# Nanobody mutations at the surface of a molybdate transport regulator

The target was a molybdate transport system regulatory protein from Bacteroidota, possibly a single domain of it.

Target sequence: MENLKIEGYIWLETTNGLKIGRGRAKLLNCIDKTGSIAAAAREIGIPYRKAWGMVKEMNEFSNTALVFKNLGGKNGGGAFLTKEGKKIVEKYKKINGQFILFKSNTL

Starting nanobody: EVQLQASGGGLVQAGGSLRLSCAASRSLSRLLSMGWYRQAPGKQRELVASISDINGALYPDSVKGRFAISRDNAENTVYLQMNSLKPEDTAVYYCNTEDLDGRSFWGQGTQVTVSS

This is the structural model for those sequences.
């Protein structure tokens, strides 16, 4: 008799079709924590170019930008989540946590 | 590939406490999550605690309030503090992680035995 488990991942989708899954949510969360796309990329272990591309795509395909970049200063620019970016991260945190527990309690 | 080293199991009387450790071969910040599972003889492996940057600590009702998961990023180690242990907590405990590519890795188990 085969034992069955629920497997899968969730994402949130914007009206413009942008999908925010665990990778993009982790990046947004790390940008919020560090104040820097470069620092977030280093912490996560992805190339800076990839992190930039992810941010660009998220901002392009959302009605409201998710990440605001502060242009240059002594240490270069910084990056911050917009109000909408923070809301999306918080929504993802809630539903993803429910999904993790759902997978553990079914079948 | 992520290697996990679990330790800290043993024999303890009901009502007692144990602390499990799981050292990872990779920085915890490069992982999506870490978790502890347990498997008693003849039963399916079940989640007992999960921790991630996104969700923080999560527990099923069976251990909520008695178990606490935490992490030390400097040592790449995740801990499970188990308090108010019951005979039904007797199991092999496994740590688990998921990397950014969605691959799952498991440590070797550590036996926890709770006597009456």
């Amino acid at each position: 008799m085969e034992n069955l488990k629920i497997e899968g991942y969730i994402w949130l989708e914007t009206t413009n079709g942008l999908k925010i899954g665990r990778g993009r949510a982790k990046l947004l969360n790390c940008i919020d924590k560090t104040g820097s796309i470069a620092a977030a990329a280093r912490e996560i272990g992805i190339p800076y170019r990839k992190a930039w591309g992810m941010v660009k795509e998220m901002n392009e395909f959302s009605n409201t930008a998710l990440v605001f970049k502060n242009l240059g200063g002594k240490n270069g620019g910084g990056a911050f989540l917009t109000k909408e970016g923070k809301k999306i991260v918080e929504k993802y945190k809630k539903i993803n946590g429910q999904f993790i527990l759902f997978k553990s309690n079914t079948l | 590939e992520v290697q996990l080293q679990a330790s800290g199991g043993g024999l303890v009387q009901a009502g007692g406490s144990l602390r499990l450790s799981c050292a990872a071969s990779r920085s915890l910040s490069r992982l999506l999550s870490m978790g502890w599972y347990r498997q008693a003889p003849g039963k399916q492996r079940e989640l007992v605690a999960s921790i991630s940057d996104i969700n923080g600590a999560l527990y099923p009702d069976s251990v909520k309030g008695r178990f606490a998961i935490s992490r030390d990023n400097a040592e790449n180690t995740v801990y499970l503090q188990m308090n108010s242990l019951k005979p039904e907590d007797t199991a092999v405990y496994y740590c688990n992680t998921e990397d950014l590519d969605g691959r799952s890795f498991w440590g070797q188990g550590t036996q926890v035995t709770v006597s009456s």

The site was largely helical, combining charged target residues such as Arg22, Lys26 and Glu43 with less polar ones such as Ala25, Tyr92 and Ile100. Numbering is sequential along each chain and follows no antibody scheme. All structures and outcomes were model predictions, untested by experiment. Each design mutated the best binder so far, called the template.

## Design 1

Binder leucine 32, which rested against target Arg22, was changed to phenylalanine. Predicted association was favored over the template. The ring kept that contact and reached target Tyr92, suggesting that it filled the space better. The mutation was carried forward.

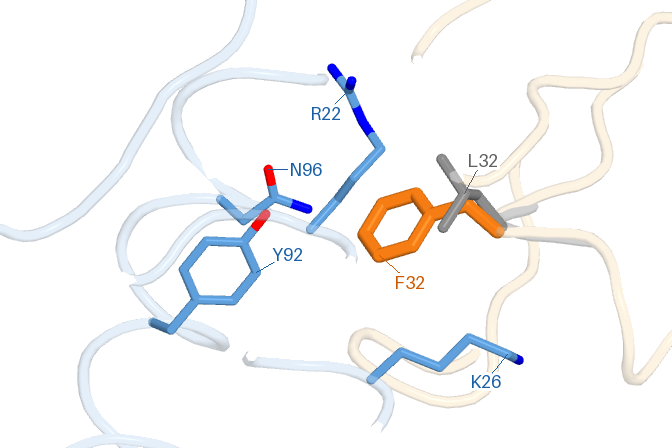
Phe32 (orange) replacing leucine (gray), with target Arg22 and Tyr92 (blue). Dashes in these pictures mark polar contacts in a single prediction; the text counts only contacts that most of the models share.

## Design 2

The mutations were arginine 30 to histidine, serine 50 to valine and aspartate 99 to glutamine. Arg30 had lain against target Ile44 and Gly45, while the others grazed target Ile100 and Arg22, respectively. Against the template, the variant was predicted to bind tighter. These contacts persisted, and binder Gln44 gained a hydrogen bond to the target's Asn3 backbone. No single mutation could be credited, and all three were kept.

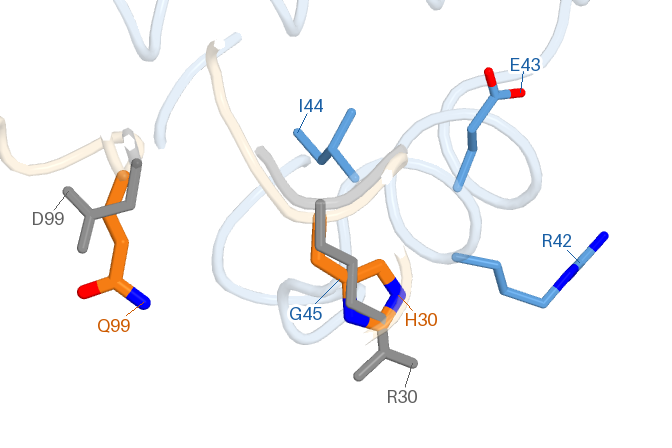
His30 and Gln99 replacing arginine and aspartate, with target Ile44 and Gly45.

## Design 3

This design changed serine 29 to arginine, aspartate 53 to glycine and tyrosine 59 to glutamate. Ser29 had hydrogen-bonded to target Lys26 and Glu43, Asp53 formed a salt bridge with that lysine, and Tyr59 grazed target Leu101. In silico, affinity fell sharply. The Glu43 contacts and the salt bridge disappeared, and either loss may have contributed.

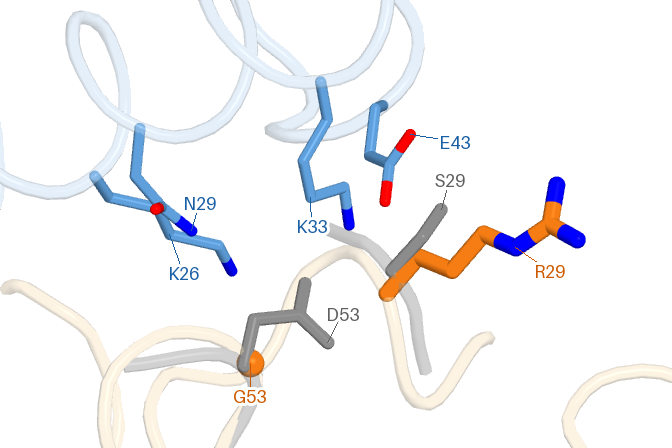
Arg29 and Gly53 replacing serine and aspartate, with target Lys26 and Glu43.

## Design 4

Leucine 31, whose backbone bonded to target Lys26, was changed to tyrosine, and isoleucine 54, nestled among target Ala25, Asn29, Tyr92 and Lys93, to glutamate. Afterward, the binder was expected to bind far more loosely. It shifted, losing the bonds from positions 29 and 31, while Glu54 paired with target Lys93. A charge probably suited the isoleucine's niche poorly, although the tyrosine may also have mattered.

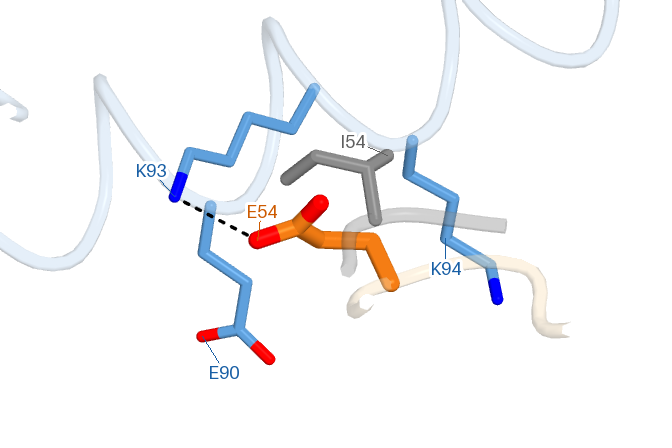
Glu54 replacing isoleucine, with target Lys93 and Lys94 and the old binder overlaid on the new pose.

## Design 5

Leucine 100 to alanine and aspartate 101 to lysine altered residues that touched target Lys26 and grazed target Arg22, respectively. Their predicted consequence was much worse binding. Neither new residue held a steady contact, and the binder moved. Lost packing or an added positive charge near this basic patch could have been responsible.

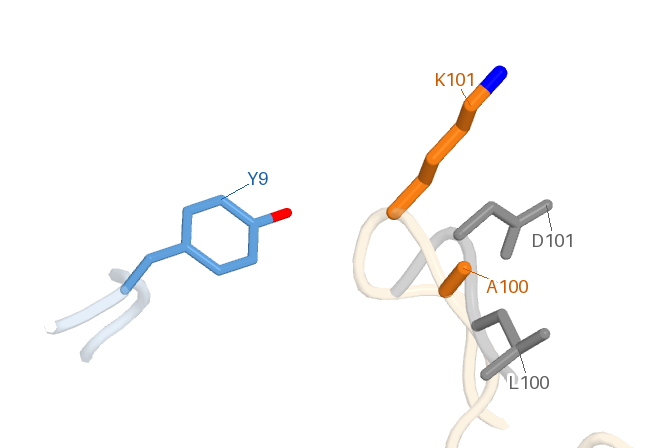
Ala100 and Lys101 replacing leucine and aspartate, with target Tyr9.

## Design 6

Leucine 31, a backbone partner of target Lys26, was changed to glutamate. Compared with the template, the binder showed a large loss of computed affinity. The backbone bond survived, but binder Ser29 let go of target Glu43, suggesting that the leucine helped shape its loop.

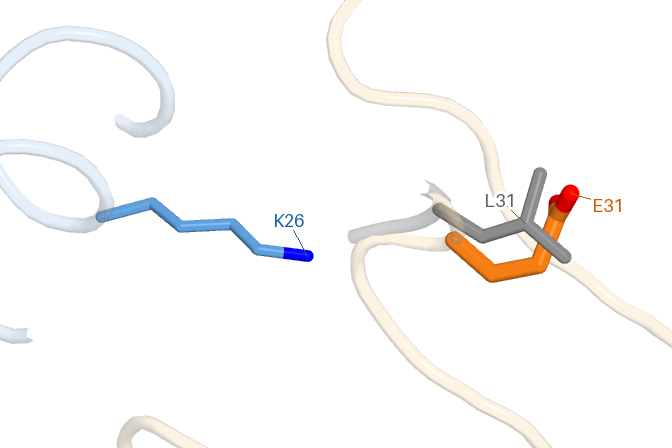
Glu31 replacing leucine, with target Lys26.

## Design 7

The mutations were leucine 28 to isoleucine, asparagine 55 to serine and leucine 58 to phenylalanine. On the target, the original residues had respectively grazed Lys26, hydrogen-bonded to Lys93 and Asn96, and covered Gly97 and Ile100. Predicted association was strongly disfavored relative to the template. Ser55 kept the bonds, Phe58 traded target Ile100 for Leu101, and binder Gln44 lost its hydrogen bond. These modest changes did not readily explain the drop.

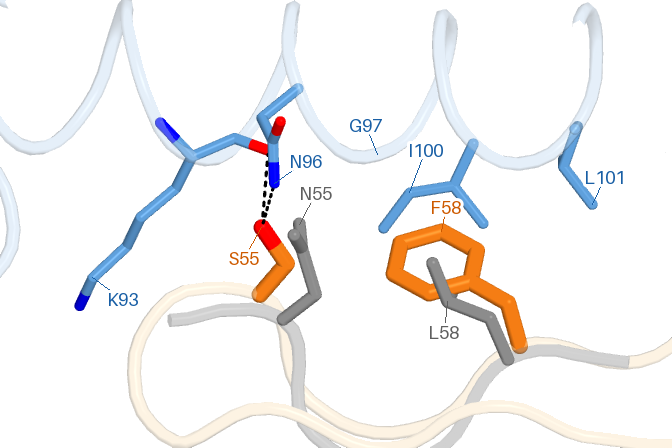
Ser55 and Phe58 replacing asparagine and leucine, with target Asn96, Gly97 and Leu101.

## Design 8

This design changed serine 29 to asparagine, aspartate 53 to asparagine and isoleucine 54 to leucine. The first two had bonded to target Lys26, and the third occupied the niche by target Tyr92. Against the template, modelled binding was much weaker. Leu54 kept the same partners, so the lost salt bridge at 53 and hydrogen bond from 29 to target Glu43 were plausible causes.

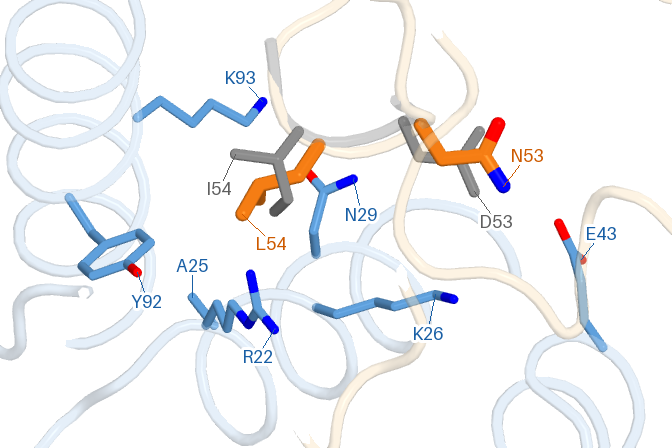
Leu54 and Asn53 replacing isoleucine and aspartate, with target Lys26, Asn29 and Tyr92.

## Design 9

Isoleucine 54, which bridged the target helices bearing Ala25 and Tyr92, was changed to alanine. In silico, this lowered affinity greatly. The binder shifted, placing Ala54 against target Lys93 and Lys94. A methyl group was probably too small to hold the niche.

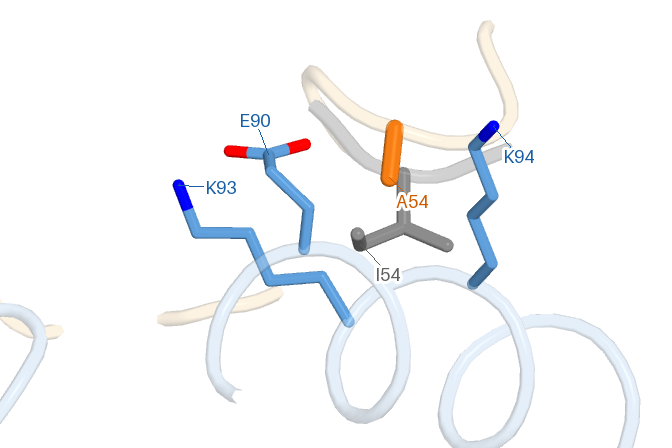
Ala54 replacing isoleucine, with target Lys93 and Lys94 and the old binder overlaid on the new pose.

## Design 10

Histidine 30 to valine, aspartate 53 to alanine and asparagine 55 to histidine altered the respective partners of target Ile44 and Gly45, Lys26, and Lys93 and Asn96. Afterward, much looser binding was expected. Val30 retained only target Ile44, Ala53 made no salt bridge, and His55 exchanged its hydrogen bonds for contact with target Ile100. The polar losses probably contributed.

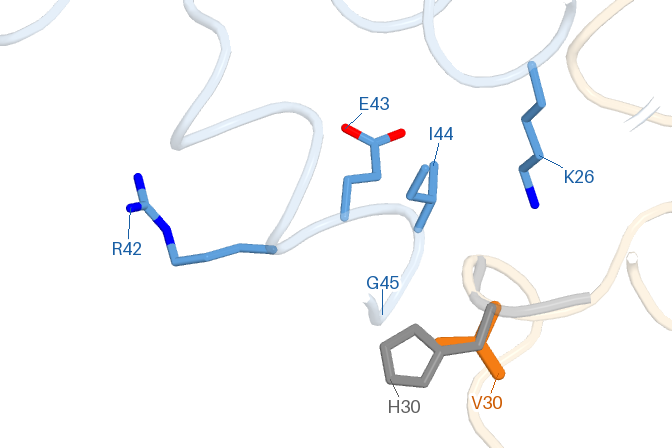
Val30 replacing histidine, with target Ile44 and Gly45.

## Design 11

Aspartate 53, paired with target Lys26, was changed to proline, and glycine 102, which skimmed target Arg22, to alanine. As a consequence, predicted binding worsened greatly. Ala102 still made little contact, and a backbone bond from Pro53 to target Asn29 apparently could not compensate for removing the aspartate.

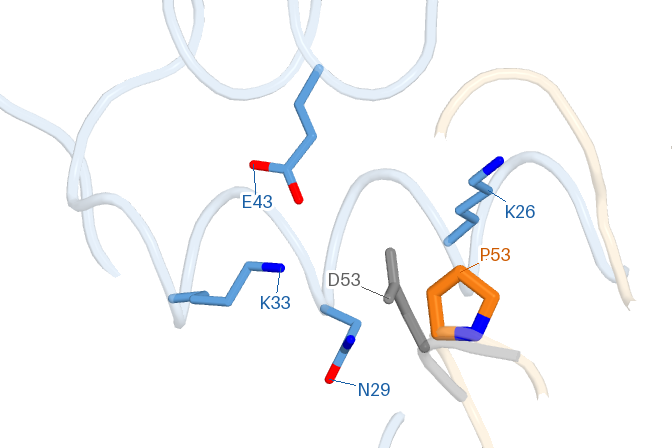
Pro53 replacing aspartate, with target Lys26 and Asn29.

## Design 12

Glycine 102, in marginal contact with target Arg22, was changed to aspartate. Compared with the template, the binder showed a loss of predicted affinity. Asp102 touched and hydrogen-bonded to target Tyr9, so the contacts did not explain the result. The cost of partly burying a charge was one possibility.

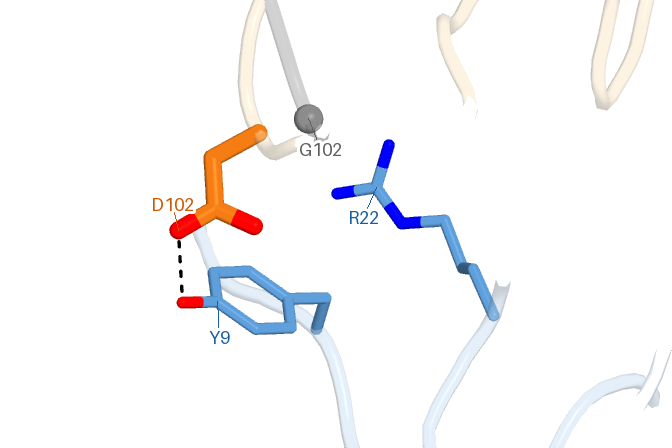
Asp102 replacing glycine, with target Tyr9 and Arg22.

## Design 13

Leucine 31 to phenylalanine and phenylalanine 32 to glycine altered the partners of target Lys26 and Arg22, respectively. Modelled association was heavily disfavored relative to the template. Gly32 made a backbone bond to target Arg22, but the binder moved and positions 29 and 31 lost their hydrogen bonds. The mutations may have reshaped this loop.

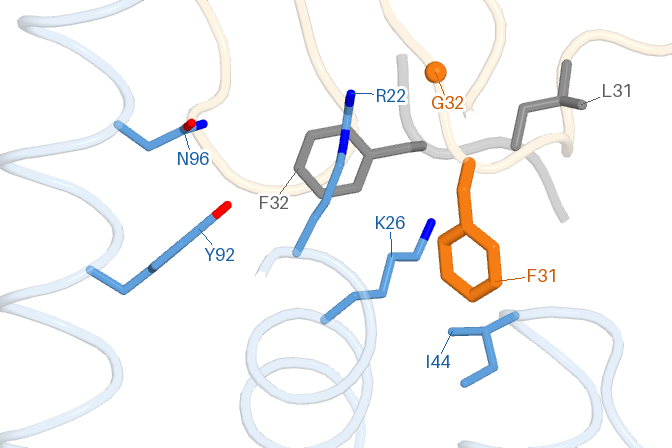
Phe31 and Gly32 replacing leucine and phenylalanine, with target Arg22 and Lys26.

## Design 14

Aspartate 53, the partner of target Lys26, was changed to glutamate, and isoleucine 54, in the niche by target Tyr92, to valine. Against the template, the variant was predicted to bind much more weakly. Glu53 paired with target Lys33 instead, and Val54 touched only target Lys26 and Tyr92. Side-chain length seemed to matter even with the chemistry conserved.

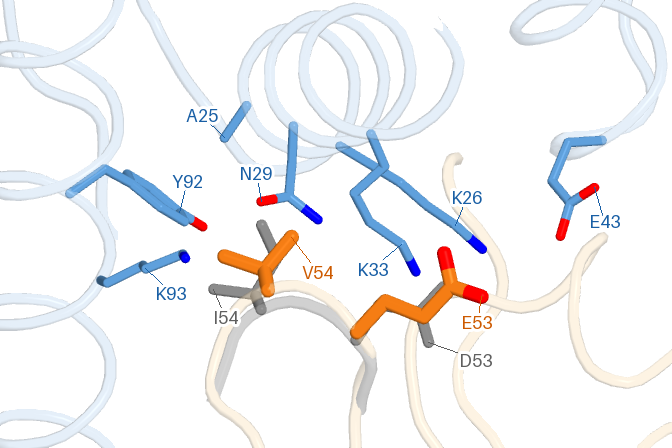
Glu53 and Val54 replacing aspartate and isoleucine, with target Lys26, Lys33 and Tyr92.

## Design 15

Isoleucine 54, seated against target Ala25, Asn29, Tyr92 and Lys93, was changed to glutamine. In silico, affinity dropped steeply. The binder repositioned, and Gln54 merely brushed target Glu90, consistent with a niche that preferred a bulky nonpolar group.

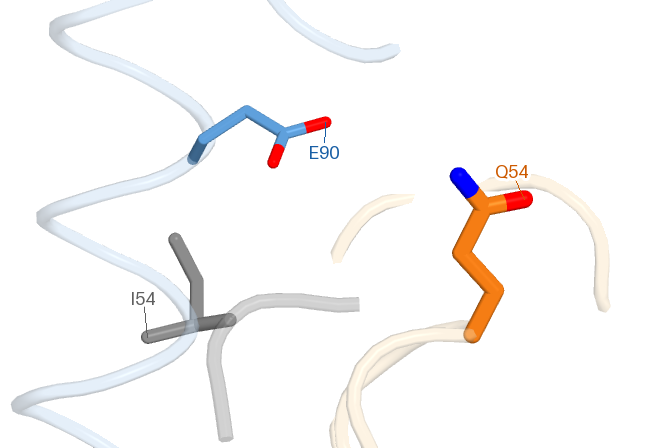
Gln54 replacing isoleucine, with target Glu90 and the old binder overlaid on the new pose.

## Design 16

Glutamine 99 to aspartate and glycine 102 to tyrosine altered two residues that scarcely reached target Arg22. Afterward, the binder was expected to bind tighter. The Asp99 backbone hydrogen-bonded to that arginine, while Tyr102 lay against target Tyr9 and Arg22 and bonded to the latter's backbone. The ring plausibly added useful packing, but neither mutation was tested alone. Both were kept.

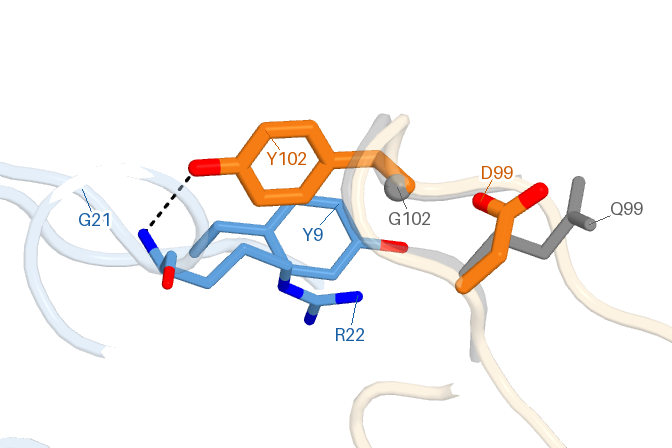
Asp99 and Tyr102 replacing glutamine and glycine, with target Tyr9 and Arg22.

## What the predictions favored

Design 16 was the best overall, with predicted binding far better than at the start. It carried His30, Phe32, Val50 and Tyr102, while position 99 had returned to aspartate.

Final sequence: EVQLQASGGGLVQAGGSLRLSCAASRSLSHLFSMGWYRQAPGKQRELVAVISDINGALYPDSVKGRFAISRDNAENTVYLQMNSLKPEDTAVYYCNTEDLDYRSFWGQGTQVTVSS

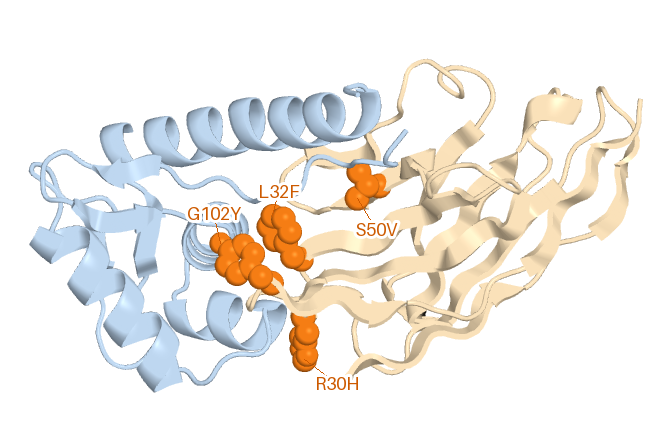
The final complex, with the target pale blue, the binder pale orange and side chains differing from the start as orange spheres.

The predictions favored aromatic side chains beside target Arg22: phenylalanine at binder position 32 and, alongside Asp99, tyrosine at 102. Binder Glu98 supplied a salt bridge to the same arginine. They also favored isoleucine at 54, between target Ala25 and Tyr92, and a loop in which binder Ser29 and Leu31 offered backbone bonds to target Lys26.

Binder Asp53, Asn55, Leu58 and Leu100 were best retained, although these, like Ser29, were changed only in combinations. Every design replacing Asp53 fared much worse, yet its salt bridge was absent from the final model, leaving its role uncertain. The predictions argued against small or polar residues at 54, acidic residues at 31 or 102, and combinations that detached binder Ser29 from target Glu43.